# Fitting a minibinder to a HotDog ACOT-type domain

How can a small helical protein cover exposed hydrophobic side chains without stranding the polar groups between them? That is the problem posed by this site on a HotDog ACOT-type domain-containing protein from Lactobacillaceae, where aromatic and aliphatic residues lie among hydroxyls, a carboxylate and open loop backbone.

Target: MDNIFFKRQMADYFVTPSMLNHMNITHGGTILYNIDSAMGIFANSYCHSRTLTGRIDKFIFHKKSYVGDHINFCITLLKTTSKTLTIYAEVNRLSLNSSDMELIGEAVFTYVVVDKNLEPIIGAIKPYKLTNTKEISYVKAIKKRFGIN

Starting binder, 86 residues: SLKRLAKDYAAVFILIFRKGRLEQLKRFRKYLRRAIKTEKELDELLKEMEKEIRKNAPPEEAEKIIKSAREIFEKVRKKIRERRKQ

All structures and binding outcomes here are computed predictions, not measurements. Each candidate is built on and compared with the working design, the best so far. Changes are always in the binder.

## p.Asp8Glu + p.Gln24Val + p.Arg27Trp + p.Tyr31Val

The budget covers only candidates that improve binding. Does this one qualify?

It doesn't; predicted binding goes down. On binder helix 1, Glu8 keeps aspartate's hydrogen bonds to target Thr16 and Ser18. On helix 2, Trp27 still meets target Phe14 and His70, but Val24 and Val31 only graze the surface, and position 31 loses its hydrogen bond to His70. The valines may be too short. The starting design stays.

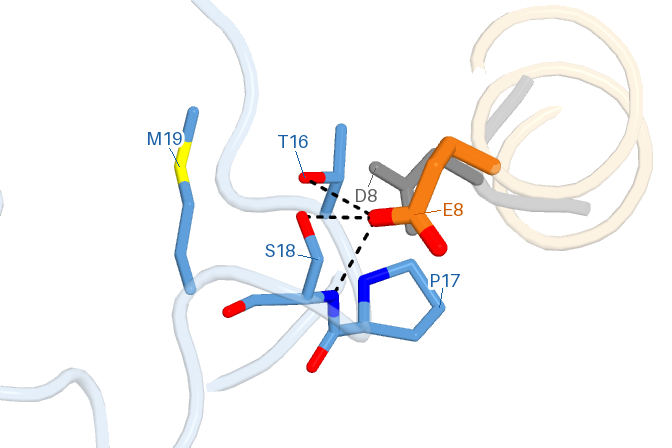
The p.Asp8Glu change beside target Thr16, Pro17, Ser18 and Met19, with the old side chain gray, the new one orange and target residues blue. Only one of the repeated predictions is pictured each time, with dashes for its possible hydrogen bonds; the discussion ignores those that don't recur across predictions.

## p.Tyr31Phe + p.Lys78Glu

What happens to affinity when this pair is introduced?

Predicted affinity rises. Without the hydroxyl, binder Phe31 gives up target Asp12 and His70 but still rests against Tyr13 and Phe14, suggesting that the ring is what counts. Binder Gln24 leaves Phe14 and hydrogen-bonds to the backbone of target Ser95, Leu96 and Ser98. Position 78, on helix 4, has no lasting contact, though its contribution cannot be separated. Both changes enter the working design.

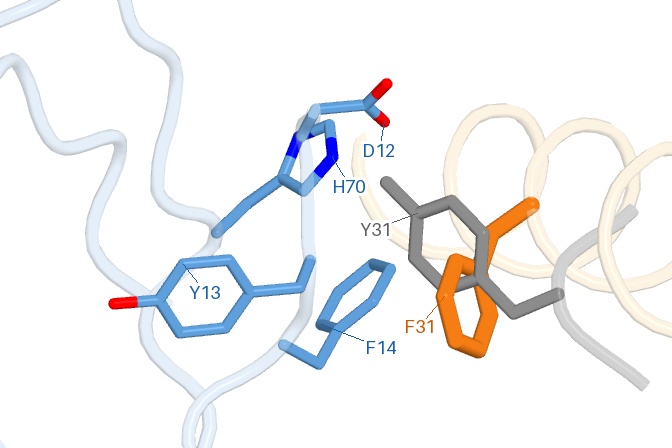
The p.Tyr31Phe change with target Asp12, Tyr13, Phe14 and His70.

## p.Gln24Leu + p.Lys47Glu + p.Ala57Val + p.Lys85Arg

So if we introduce these, does binding go down?

No, it is predicted to go up. Binder Leu24 forfeits glutamine's backbone hydrogen bonds but stays against target Leu94 and Leu96, natural partners for a hydrocarbon. Binder Arg21 picks up the Ser95 and Leu96 backbone, and binder Lys19 bonds to target Asn97. This division of labour may explain the gain, since the other changed positions lie off the interface. All four are kept.

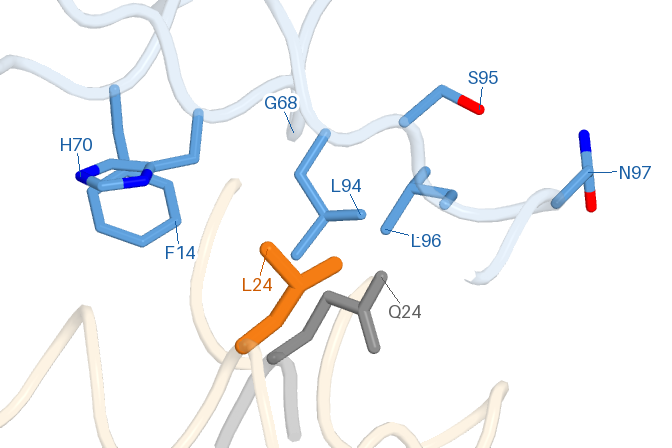
The p.Gln24Leu change near target Phe14, His70, Leu94 and Leu96.

## p.Val12Phe + p.Phe31His

Is this pair neutral as far as binding goes?

No, it is predicted to be severely detrimental, with no reliable bound arrangement. Binder Val12, on helix 1, sits against target Phe14 and Thr16, where a ring may not fit. Histidine also makes position 31 more polar. Either could be responsible, and neither is kept.

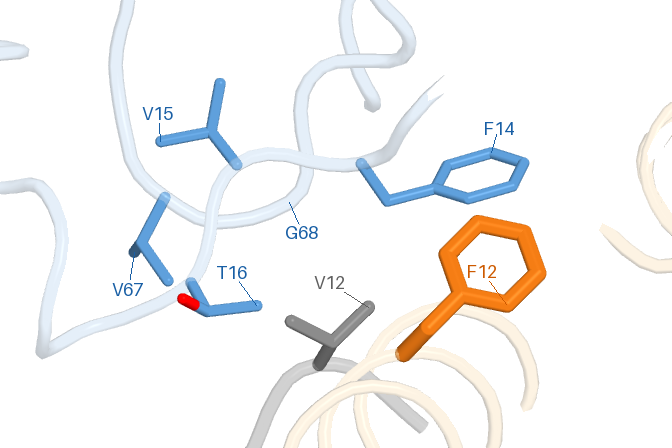
The p.Val12Phe change near target Phe14, Val15 and Thr16.

## p.Asp8Tyr + p.Tyr9Met + p.Val12Leu + p.Leu15Ile

Say we engineer these into the binder. Gain, loss or no real change?

A large predicted loss, and the complex cannot be modelled with confidence. In the working design, binder Asp8, Tyr9 and Val12 gather around target Thr16, while Leu15 touches target Val67 and Leu96. Removing the carboxylate and reshaping its neighbours probably spoils this fit. The candidate is dropped.

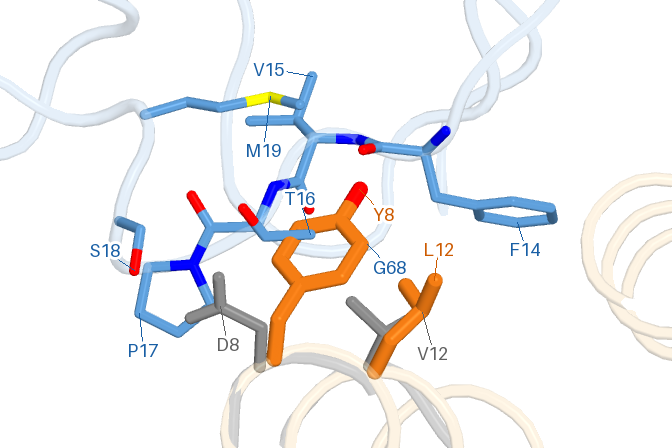
The p.Asp8Tyr and p.Val12Leu changes, overlaid on the earlier design's pose, near target Phe14, Thr16 and Ser18.

## p.Arg29Ile + p.Ala35Lys + p.Lys37Gly + p.Leu42Ala

If only improvements are worth making, does this set qualify?

It qualifies; computed binding goes up. These positions span binder helix 2, the following loop and helix 3, and none holds a contact with the target before or after. An effect on the binder's fold is possible, but the contacts offer no explanation. All four join the working design.

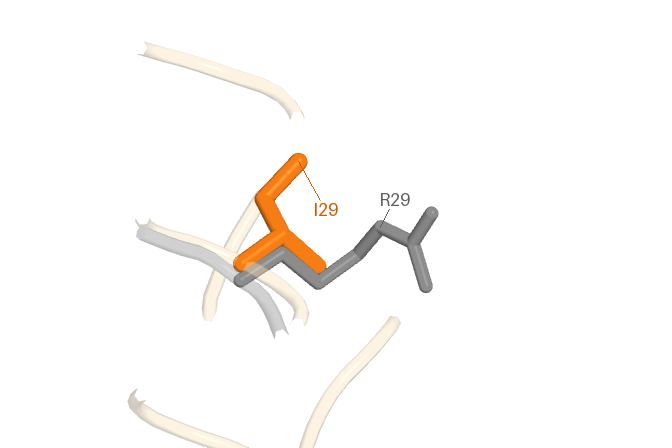
The p.Arg29Ile change, with no target residue near enough to draw.

## p.Asp8Glu + p.Arg21Lys + p.Phe31His + p.Asn56Glu

How does affinity respond to these changes?

Predicted affinity falls. Binder Glu8 keeps its hydrogen bonds but loses target Pro17. Loop residue Lys21 lacks arginine's bond to the target Leu96 backbone, and His31 touches Phe14 but not Tyr13. Binder Tyr9 also leaves target Thr16, while position 56 remains off the interface. Small losses may add up, and the working design stands.

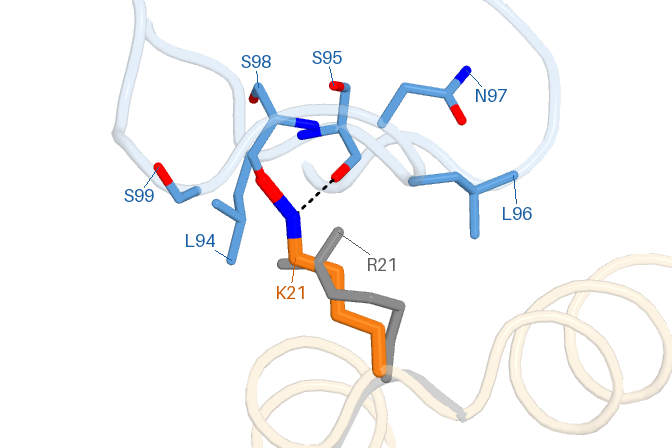
The p.Arg21Lys change beside target Leu94 through Ser99.

## p.Ala11His + p.Leu15Ala + p.Glu23Gly + p.Phe31Tyr

So with these in place, does binding go down?

Yes, it drops in the prediction. Binder His11 keeps alanine's contact with target Pro17, and Tyr31 regains target Asp12. However, Ala15 no longer reaches target Val67, Gly23 loses target Leu94, and binder Tyr9 slips off Thr16. The shorter residues probably leave hydrophobic surface uncovered. Nothing carries forward.

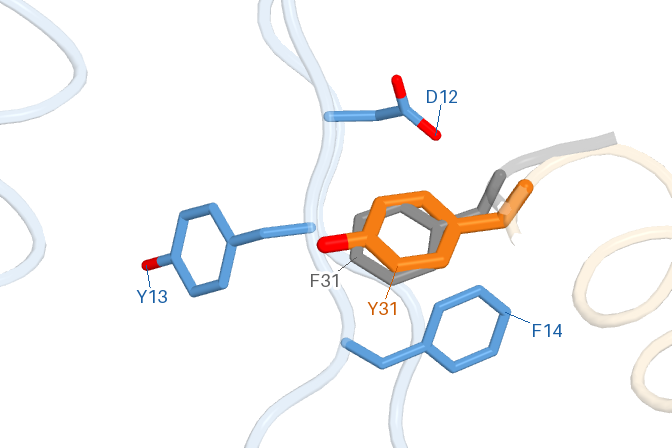
The p.Phe31Tyr change with target Asp12, Tyr13 and Phe14.

## p.Lys7Arg + p.Glu50Ile

Are these changes neutral for binding?

Yes, about neutral as modelled. Binder position 7 keeps its positive charge on helix 1, and position 50 loses a negative one on helix 3. Neither engages the target in either form, which fits the result. The working design is unchanged.

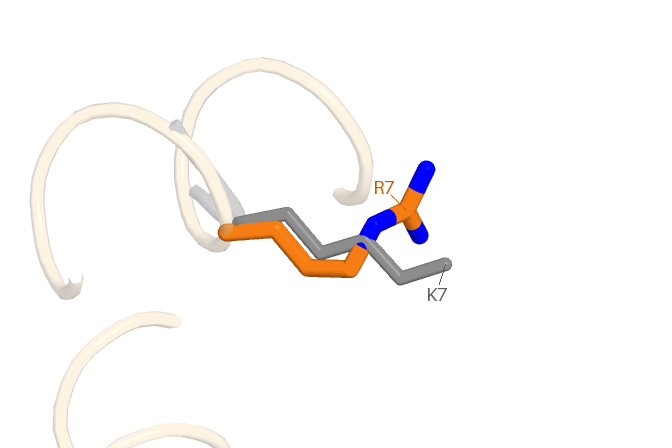
The p.Lys7Arg change, with no target residue close enough to show.

## p.Arg4Lys + p.Arg21Lys + p.Arg27Val + p.Phe28Ile

Suppose we build these in. Gain, loss or no real change?

A large predicted loss. Binder Lys4 meets target Ser18 more fully, and Ile28 keeps target Phe14. But Lys21 misses the target Ser95 backbone, and Val27 loses arginine's hydrogen bond to His70 and its contact with Leu94. Binder Glu23 and Leu24 also leave Leu94, Leu24 shifts toward Phe14, and Leu15 leaves Leu96. The hold on the target's leucines appears to loosen, and the set is discarded.

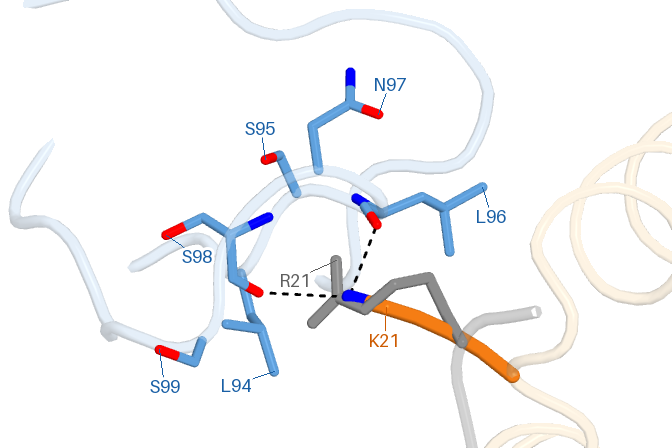
The p.Arg21Lys change alongside target Ser95, Leu96, Asn97 and Ser98.

## p.Asp8Leu + p.Glu23Leu + p.Arg27Ala + p.Phe28Tyr

With funds only for better binders, does this candidate qualify?

It doesn't; predicted binding falls steeply, with no dependable pose. Binder Leu8 cannot replace the side-chain hydrogen bonds to target Thr16 and Ser18, nor Ala27 the one to His70. Those are plausible causes, though the changes facing target Leu94 (position 23) and Phe14 (position 28) may contribute. None is adopted.

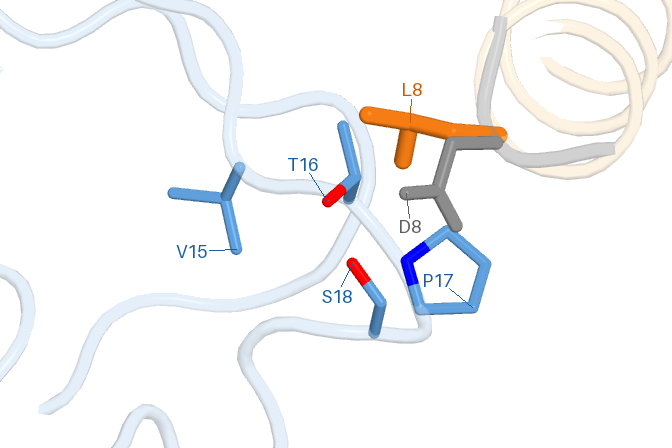
The p.Asp8Leu change, overlaid on the earlier design's pose, near target Thr16, Pro17 and Ser18.

## p.Arg4Gln + p.Asp8Val + p.Leu15Phe + p.Ile16Leu

What becomes of affinity when these go in?

Computed affinity falls sharply, and the binder's placement is uncertain. Binder Arg4 only brushes target Ser18, so the greater cost probably lies in losing the Asp8 carboxylate, or in reshaping Leu15 against target Val67 and Leu96 and Ile16 against Phe14. The working design stays.

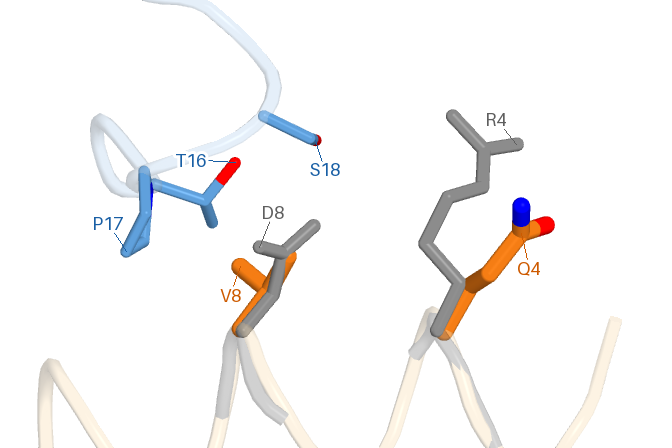
The p.Asp8Val and p.Arg4Gln changes, overlaid on the earlier design's pose, near target Thr16, Pro17 and Ser18.

## p.Ser1Asn + p.Arg18Glu + p.Leu24Ala + p.Phe28Ile

So if we make these changes, does binding go down?

Yes, it is predicted to drop a long way, and no convincing complex emerges. Binder positions 1 and 18 have no stable target contacts to lose. Leu24 covers target Leu94 and Leu96, and Phe28 meets target Phe14, so shrinking both probably hollows out the hydrophobic centre. The candidate is set aside.

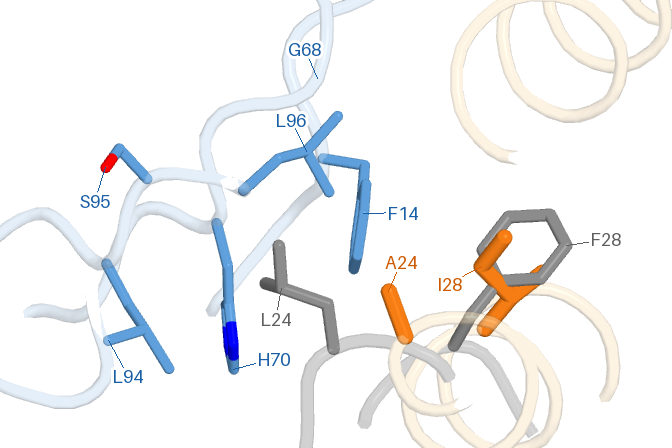
The p.Leu24Ala and p.Phe28Ile changes near target Phe14, His70, Leu94 and Leu96.

## p.Asp8Asn + p.Val12Ala + p.Leu15Phe + p.Arg34Phe

Is this combination neutral for binding?

No, it is strongly detrimental in the prediction, leaving no trustworthy pose. Binder Asn8 keeps aspartate's shape without its charge, Ala12 offers target Phe14 less surface, and Phe15 adds bulk near target Val67. On helix 2, Phe34 cannot form arginine's salt bridge with target Asp12. The blame cannot be apportioned, and all four are dropped.

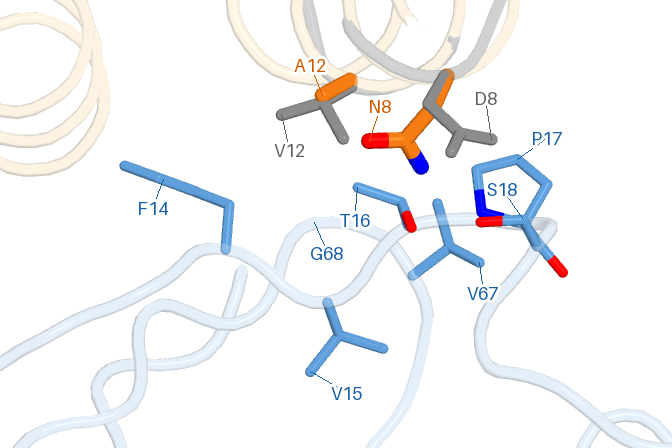
The p.Asp8Asn and p.Val12Ala changes, overlaid on the earlier design's pose, near target Phe14, Thr16 and Ser18.

## p.Arg21Tyr + p.Phe31Trp

Say we engineer in this pair. Gain, loss or no real change?

A predicted loss. Binder Tyr21 lies against the target's loop and bonds to the Ser98 backbone, but forfeits arginine's bonds to Ser95 and Leu96. Trp31 adds contact with target Asp12, while binder Tyr9 loses Thr16. Extra aromatic surface seems a poor trade for arginine's spread of hydrogen-bond donors. Neither change is kept.

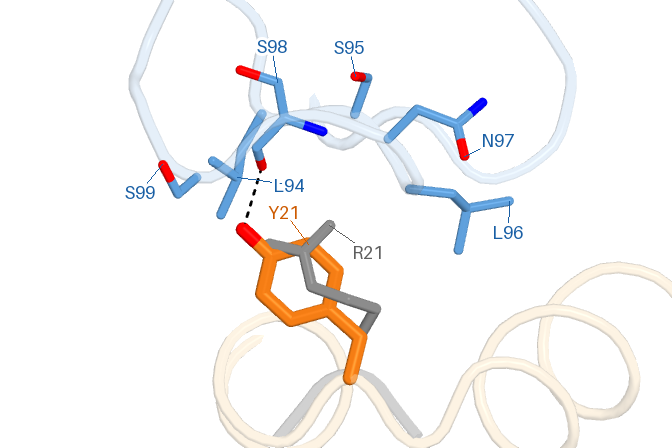
The p.Arg21Tyr change beside target Leu94 through Ser99.

## p.Leu22Lys + p.Arg84Gln

The budget still requires an improvement. Does this pair qualify?

It doesn't; predicted binding is essentially flat. Binder position 22 on helix 2 and position 84 on helix 4 make no sustained target contact before or after, so the altered charges have no evident partner. The working design stands.

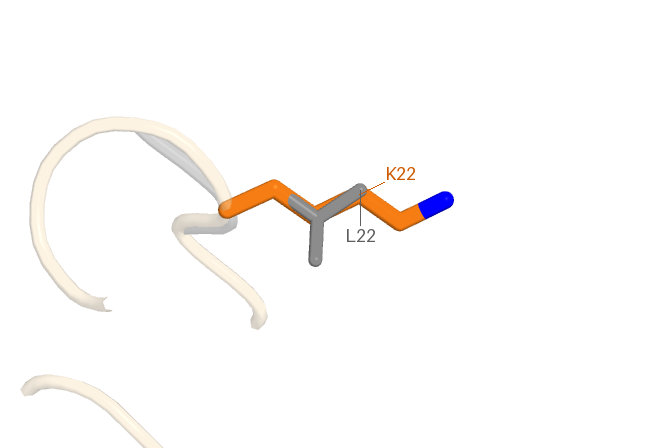
The p.Leu22Lys change, with no target residue within drawing range.

## p.Asp8Ser + p.Ala11Val + p.Glu23Leu + p.Phe31Leu

What happens to affinity with these changes?

Predicted affinity falls a great deal. Binder Val11 and Leu23 retain target Pro17 and Leu94, respectively. Ser8, however, merely touches target Thr16, without aspartate's hydrogen bonds. Leu31 loses target Tyr13, and binder Tyr9 loses Thr16. Both ends of the interface appear weakened, and the changes are left out.

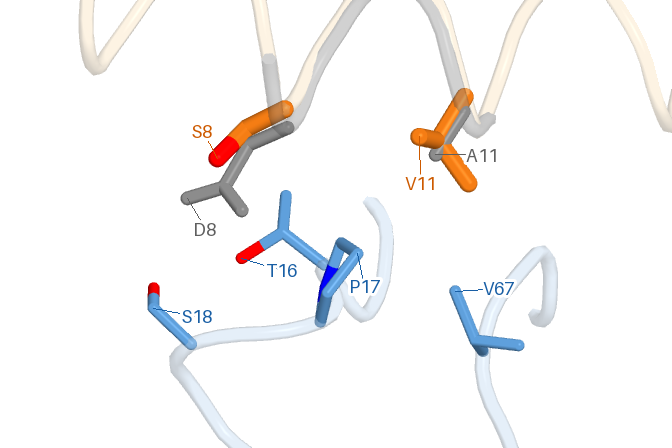
The p.Asp8Ser and p.Ala11Val changes near target Thr16, Pro17, Ser18 and Val67.

## What this target wants from a binder

The best design combines p.Gln24Leu + p.Arg29Ile + p.Tyr31Phe + p.Ala35Lys + p.Lys37Gly + p.Leu42Ala + p.Lys47Glu + p.Ala57Val + p.Lys78Glu + p.Lys85Arg. It is predicted to bind far better than the start, through a confidently modelled interface.

Final binder: SLKRLAKDYAAVFILIFRKGRLELLKRFIKFLRRKIGTEKEADELLEEMEKEIRKNVPPEEAEKIIKSAREIFEKVREKIRERRRQ

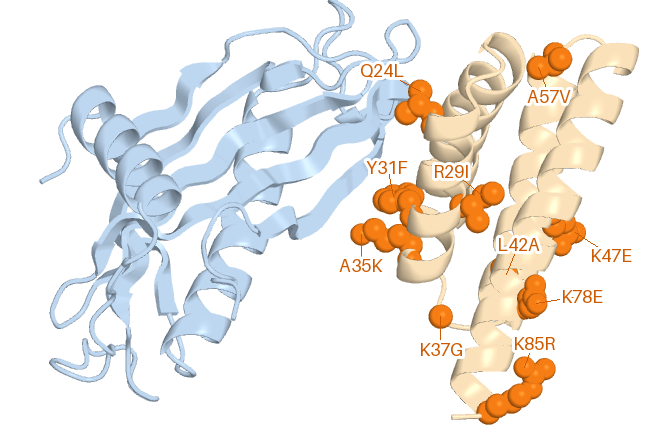
The whole final complex, with the target pale blue, the binder pale orange and side chains that differ from the start as orange spheres.

The predictions favor a hydrophobic centre: binder Val12, Ile16, Phe28 and Phe31 around target Phe14, with Phe31 also reaching Tyr13, binder Leu15 against target Val67 and Leu96, and binder Leu24 against Leu94 and Leu96.

Around it, they favor well-placed polar groups. Binder Asp8 supplies a short carboxylate for target Thr16 and Ser18, Arg21 bonds to the target's loop backbone, and Lys19 to Asn97. Binder Arg27 bonds to target His70, and Arg34 pairs with Asp12.

They weigh against replacing Asp8, Arg21, Arg27 or Phe31, trimming the leucines, or enlarging Val12. Because every candidate carries several changes, these preferences are inferred from combinations, and none is established for a single residue.